Interviewer: The target is a DOMON domain-containing protein from Caenorhabditis angaria: MLAKLFILLISINSAFSATCSFSRSNIVASWKYTNNAIQISFTNRNIQNNQWTAIAFGQSMQNLSVIIFQVMNNQVTVRTGVTTGYGPPTLDSSLKASPQYVNLSGTTLNAVVNVPMSFNGMQLSSCQTWNFVESGPIQNGAIGHHTSSPFSVNNVCPTQCR

The starting design is a 92-residue minibinder: HLQVFIDALKRHEEILEEHSDIFTPELAEAVTAQIQTIMLGAASDMQEAAEELDEEEAEERAEEIAEEFEKSAEDAFKSMVEWAKRQKAAQQ

Predicted complex (target, then binder):
Amino acid sequence: MLAKLFILLISINSAFSATCSFSRSNIVASWKYTNNAIQISFTNRNIQNNQWTAIAFGQSMQNLSVIIFQVMNNQVTVRTGVTTGYGPPTLDSSLKASPQYVNLSGTTLNAVVNVPMSFNGMQLSSCQTWNFVESGPIQNGAIGHHTSSPFSVNNVCPTQCR
Amino acid sequence: HLQVFIDALKRHEEILEEHSDIFTPELAEAVTAQIQTIMLGAASDMQEAAEELDEEEAEERAEEIAEEFEKSAEDAFKSMVEWAKRQKAAQQ
Repeated sequence: MLAKLFILLISINSAFSATCSFSRSNIVASWKYTNNAIQISFTNRNIQNNQWTAIAFGQSMQNLSVIIFQVMNNQVTVRTGVTTGYGPPTLDSSLKASPQYVNLSGTTLNAVVNVPMSFNGMQLSSCQTWNFVESGPIQNGAIGHHTSSPFSVNNVCPTQCR
Repeated sequence: HLQVFIDALKRHEEILEEHSDIFTPELAEAVTAQIQTIMLGAASDMQEAAEELDEEEAEERAEEIAEEFEKSAEDAFKSMVEWAKRQKAAQQ
């Protein structure tokens, strides 16, 4: 028991690293490199029905790869895609990331998603800017413009997160 | 407040052992990652309270955060078990 607990505490130290995690406002995330993929653990503590929240990779709205969590009918749908400007993202016809776990309990969304090292052309094997969108509206089943500026984290190098 | 995180880690071990038949290694790793993320949020909130509030107010707020964390962790554990059961059933 004590030895197992100690090993778990050591693992938590990695998750609390500022280079491998992010916590601001209602967004909490941590990530690590495992099995030749990036495992992202994501929590949004205040997401409402008919809203979306997202993780986006890249420095420019002209070229972001995105993971979108849509809450509709109090259910979460995971979508992936790209942005090529300030308009709505172009969504992939089939999901290009692998949700391992997704749940909405009240207004708290919890998810774990495995993302390939090359995600819609974004090379996550390299250091990238990661962007967290707290919320945006869903309008007529479509992703609307987010209501606040995304939280951006520069120079995220997920392959260093073991 | 450290004890609440230790209790959650013990609960994590119990859940994985109790339901070892439905947790693949990949899913077990995802569950671990999510519990660590929930703990990070609670720890970050406690740190913010310690920086912004008087000692007495910060301690009261930290106790509230610990209670919220316990509930969130238990809800997450239950949800993870249900998710695992649904994934297993869908593959049959």

How does it sit?

Designer: Its second helix crosses the target's strands around V28, S41 and V112. The third lies against target Y101, and the first meets the target's N-terminal helix. All structures and binding outcomes here are computed, not measured.

Interviewer: What does L40M+S44G do?

Designer: Binder L40 rests against target F16 and V28, and S44 hydrogen-bonds to target S23. The pair is predicted to impair binding sharply. M40 trades F16 for target S21, while glycine loses the hydrogen bond and may loosen the helix.

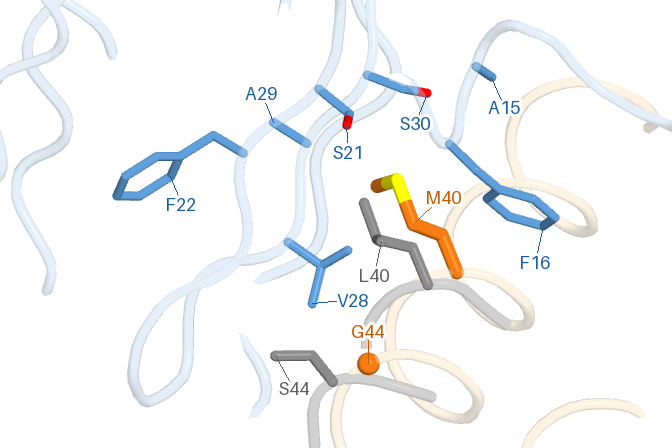
L40M+S44G near target F16, S21 and V28, with old side chains gray, new ones orange and target residues blue. Here and below, any dashes link polar atoms that lie close in one sampled model; only those that persist from model to model count as bonds in the text.

Interviewer: And E29Y+G41R?

Designer: Binder E29 bonds with target K32 and T34; G41 grazes target S23, V28 and R45. Predicted binding falls steeply, and no reliable pose emerges. Tyrosine cannot keep the salt bridge to K32, and arginine may crowd R45.

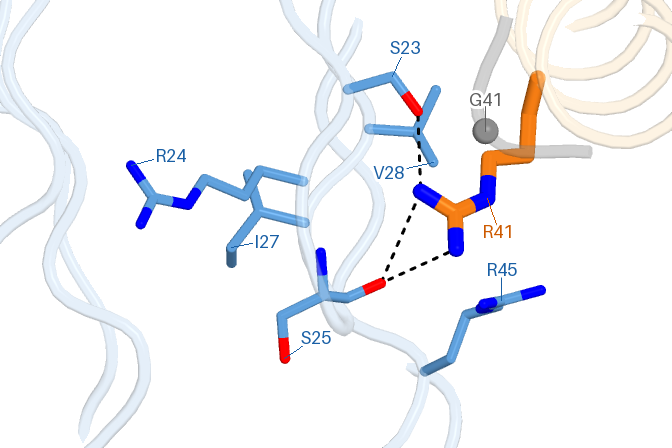
G41R near target S23, V28 and R45.

Interviewer: What about A33I+A42S?

Designer: Binder A33 makes a backbone hydrogen bond to target S41, and A42 brushes target R45. Predicted binding is essentially unchanged. Isoleucine reaches target W31, Q39, S41 and V112, so there seems to be room, while S42 stays peripheral. Neither is kept.

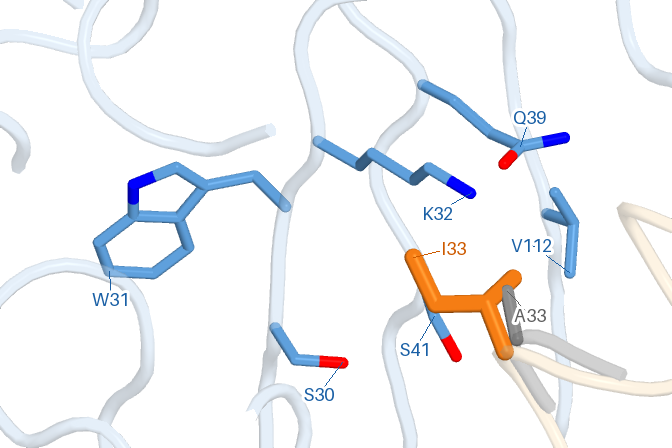
A33I near target W31, Q39, S41 and V112.

Interviewer: How does T37G+A42Q fare?

Designer: Binder T37 nestles against target V28 and A29 and hydrogen-bonds to S30 and S41; A42 skims target R45. This is predicted to impair binding severely, leaving the pose uncertain. I suspect the loss of threonine, which suits this partly greasy, partly polar spot.

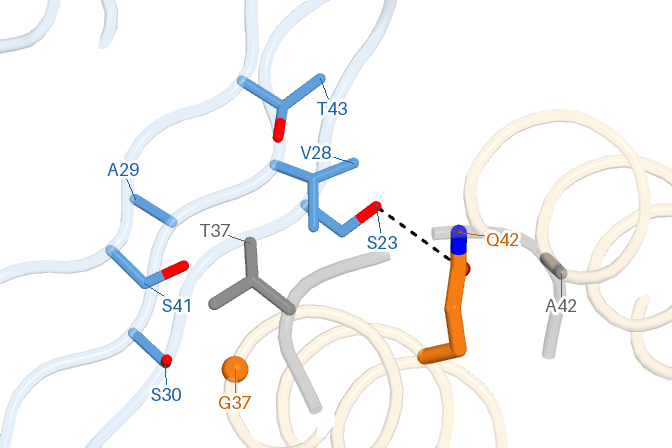
T37G+A42Q near target V28, S30 and S41.

Interviewer: What happens with E17M+Q36E+A76T+K78P?

Designer: Binder E17 pairs with target K4, Q36 leans on target I12 and A15, A76 grazes target Y101, and K78 has no lasting contact. The set is predicted to improve binding greatly and becomes the working design. E36 forms a salt bridge with target K32, and binder V31 now meets Y101. M17 and P78 have no steady partner, and T76 stays marginal. The bridge may help, but no substitution is isolated.

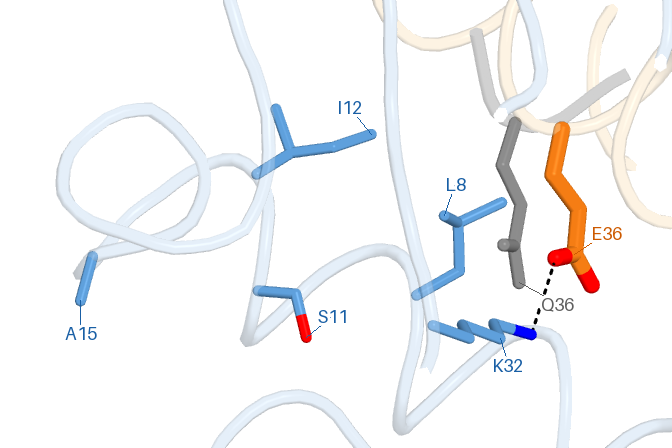
Q36E near target I12, A15 and K32.

Interviewer: From there, E29M+Q47E?

Designer: Binder E29 now only brushes target T34 and Q39, and Q47 has no regular partner. The pair is predicted to impair binding and is dropped. Contacts hardly change, so they don't explain it.

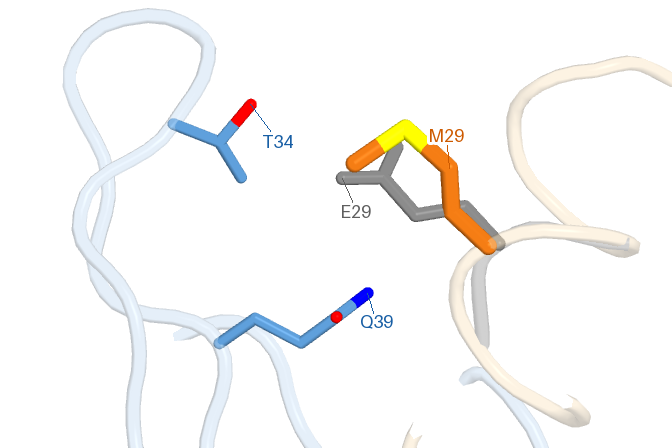
E29M near target T34 and Q39.

Interviewer: And E13F+A30V+T37Y+A43W?

Designer: Binder E13 skims target M1, A30 touches target V112, T37 occupies its site by target S30 and S41, and A43 makes no lasting contact. The predicted loss of binding is large, with no dependable pose. Tyrosine may be too bulky for the threonine site, though all four residues grow.

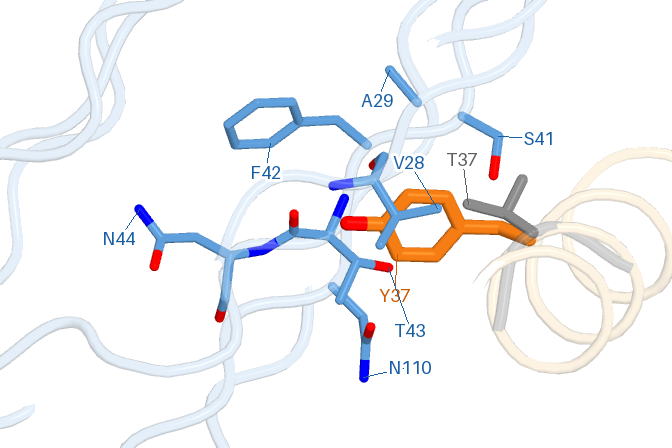
T37Y laid onto the earlier design's pose, near target V28, S41 and T43.

Interviewer: What does A30V+A33E bring?

Designer: Binder A30 sits against target V112, and A33's backbone bonds to target S41. Together the substitutions are predicted to impair binding heavily. E33 gains a salt bridge to target K32 and V30 reaches target Q100, but binder V31 loses target Y101 and binder W83 loses target V102. The added bulk perhaps nudges the binder off that strand.

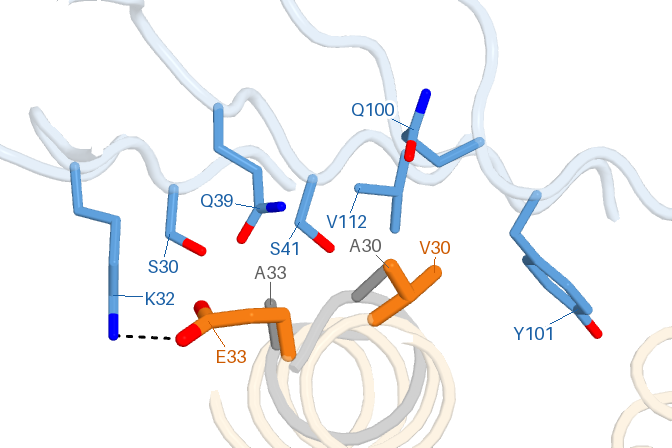
A30V+A33E near target K32, Q100 and V112.

Interviewer: How about K10R+A30F+S44D+D45H?

Designer: Binder K10, A30, S44 and D45 contact target M1, V112, S23 and R45, respectively. Binding is predicted to be much weaker, and the placement is unresolved. Histidine gives up the negative charge facing R45, and phenylalanine may not fit against V112.

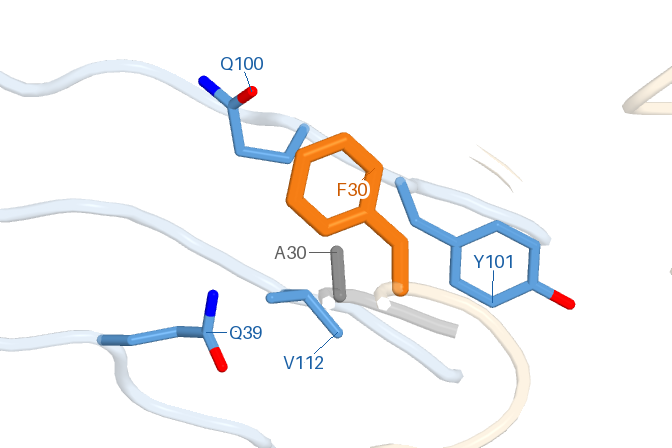
A30F near target Q100, Y101 and V112.

Interviewer: And L9F+L40M+D45E+M80L?

Designer: Binder L9 grazes target M1 and L5, while L40, D45 and M80 meet target V28, R45 and Y101. The set is predicted to impair binding badly, without a trustworthy pose. L40M recurs from the first round, which makes it a suspect without proving it responsible.

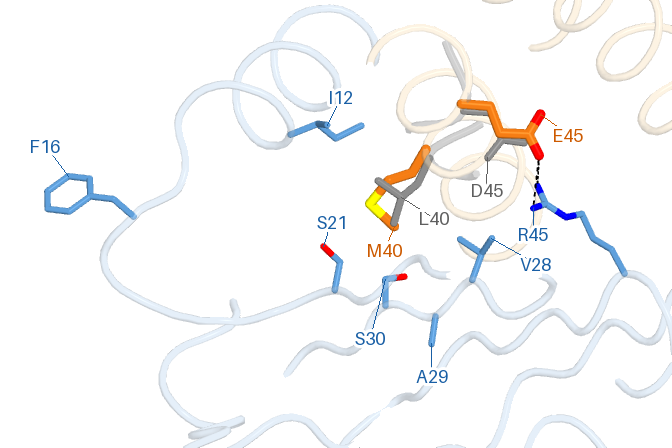
L40M+D45E near target F16, V28 and R45.

Interviewer: What of E29D+A30E+L40V+S44Y?

Designer: Binder E29 brushes target T34 and Q39, while A30, L40 and S44 engage target V112, V28 and S23. Predicted binding drops a long way, and the binder has no clear placement. Glutamate beside nonpolar V112, a shorter reach toward V28 or tyrosine's bulk could each contribute.

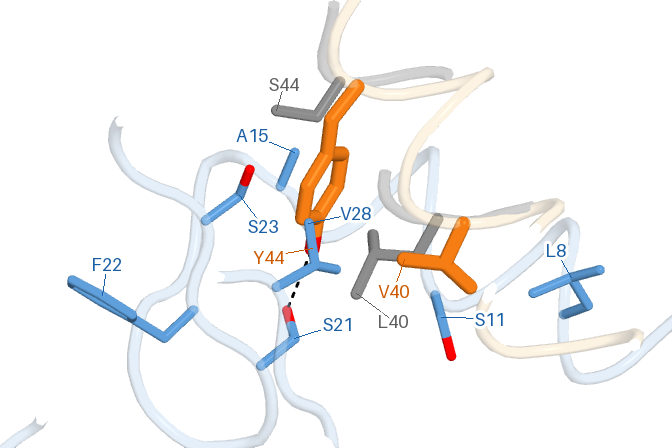
L40V+S44Y near target S21, S23 and V28.

Interviewer: How does Q3E+Q34M do?

Designer: Binder Q3 has no steady partner. Q34 hydrogen-bonds to target T43, N110 and the A111 backbone, and touches Y101 and V112. The pair is predicted to improve binding and joins the working design. M34 lies against target Y101, N110, A111 and V112, binder E29 regains its bond to target T34, and E3 stays unengaged. Methionine plausibly suits this patch because burying it costs less than burying an amide.

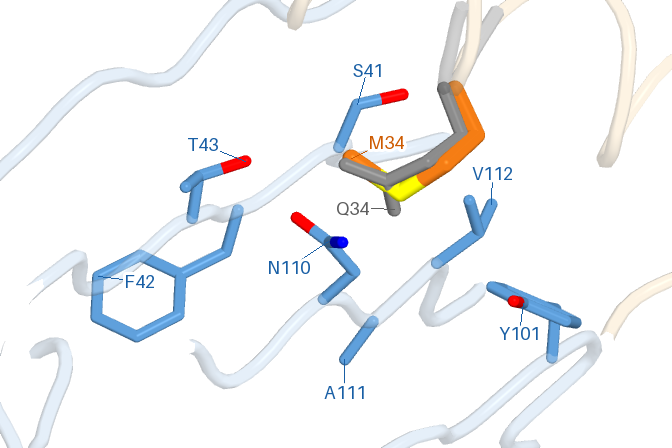
Q34M near target Y101, N110, A111 and V112.

Interviewer: What about T76F+W83Y?

Designer: Binder T76 skims target Y101 and N110. W83 covers target Q100, Y101 and V102, hydrogen-bonding to the Q100 backbone. These are predicted to improve binding, and both carry forward. F76 settles against Y101, and Y83 covers the same stretch without that bond. Binder E29, A30 and S79 lose links to target T34, Q100 and Y101, respectively; aromatic packing around Y101 may outweigh them.

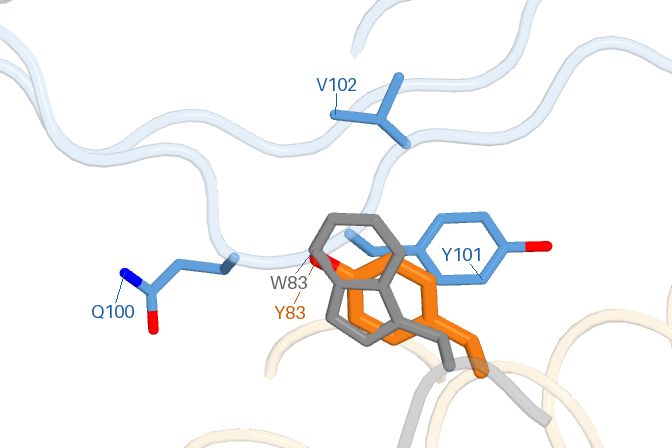
W83Y near target Q100, Y101 and V102.

Interviewer: And L27Y+M34P+M80I+Y83F?

Designer: Binder L27 and M80 lightly touch target Q100 and Y101, M34 fills its patch by target N110, and Y83 spans target Q100 to V102. This is predicted to impair binding considerably. Y27 and I80 make firmer contact and F83 keeps its neighbors, but P34 loses target N110 and A111. Binder A30 and E36 also lose target V112 and K32. Proline probably distorts the helix, which new contacts elsewhere cannot offset.

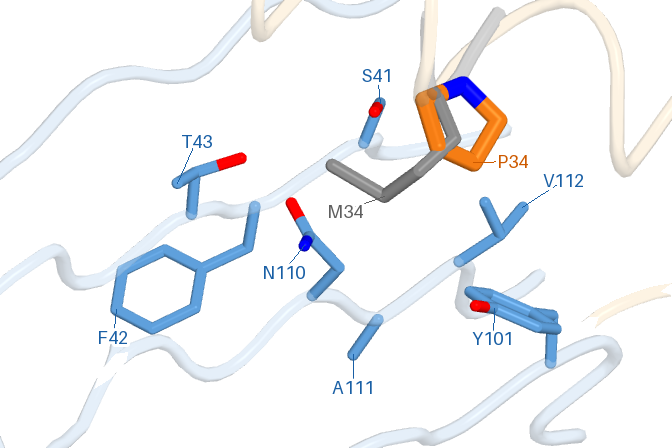
M34P near target Y101, N110 and V112.

Interviewer: What does L2Q+E36R do?

Designer: Binder L2 grazes target L9, and E36 pairs with target K32. Predicted binding holds about level, so the working design stays. Q2 brushes target L5 and L8, and R36 brushes target N13. Binder E29 takes over the bridge to K32, which may compensate.

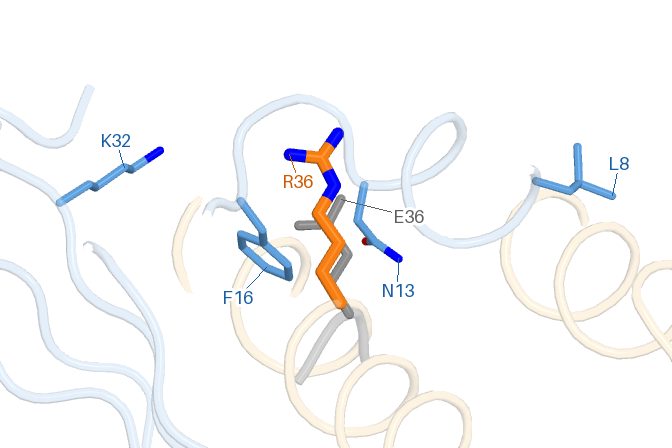
E36R near target N13 and K32.

Interviewer: And L40P+G41Q?

Designer: Binder L40 lies against target F16 and V28, with G41 just touching target S23, V28 and R45. The pair is predicted to impair binding drastically, and no convincing pose forms. Proline may kink the helix, and glutamine may lack room.

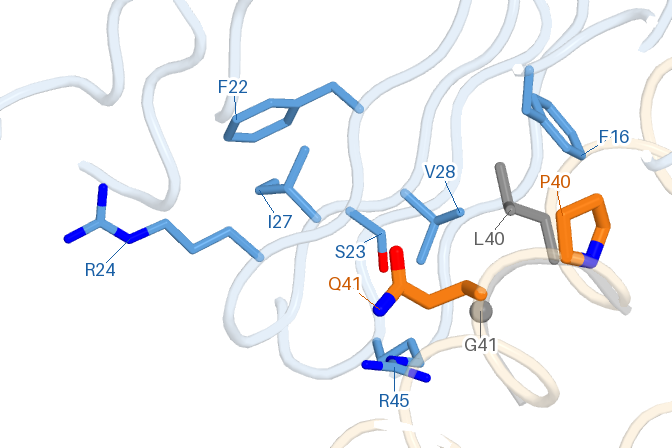
L40P+G41Q laid onto the earlier design's pose, near target F16, S23 and V28.

Interviewer: Which design comes out best?

Designer: The one carrying Q3E+E17M+Q34M+Q36E+A76F+K78P+W83Y. It has a confidently modelled interface and is predicted to bind far better than the start: HLEVFIDALKRHEEILMEHSDIFTPELAEAVTAMIETIMLGAASDMQEAAEELDEEEAEERAEEIAEEFEKSAEDFFPSMVEYAKRQKAAQQ

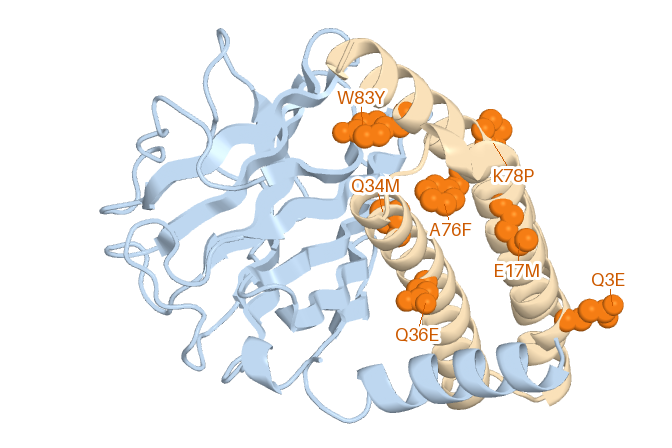
The final complex, target pale blue and binder pale orange, with side chains that differ from the start as orange spheres.

Interviewer: So what does this target want?

Designer: The predictions favor an unbroken second helix with binder T37 bonding to target S30 and S41, L40 against target F16 and V28, and S44 and D45 facing target S23 and R45. They favor methionine at binder 34 and aromatics at 76 and 83, all around target Y101. An acid near target K32 seems useful, whether from binder 36 or 29.

Binder 30 and 41 appear best kept small, while 33 tolerates isoleucine. Avoid proline at 34 or 40, and glycine or a large ring at 37. Because substitutions always come in groups, each of these preferences is an inference.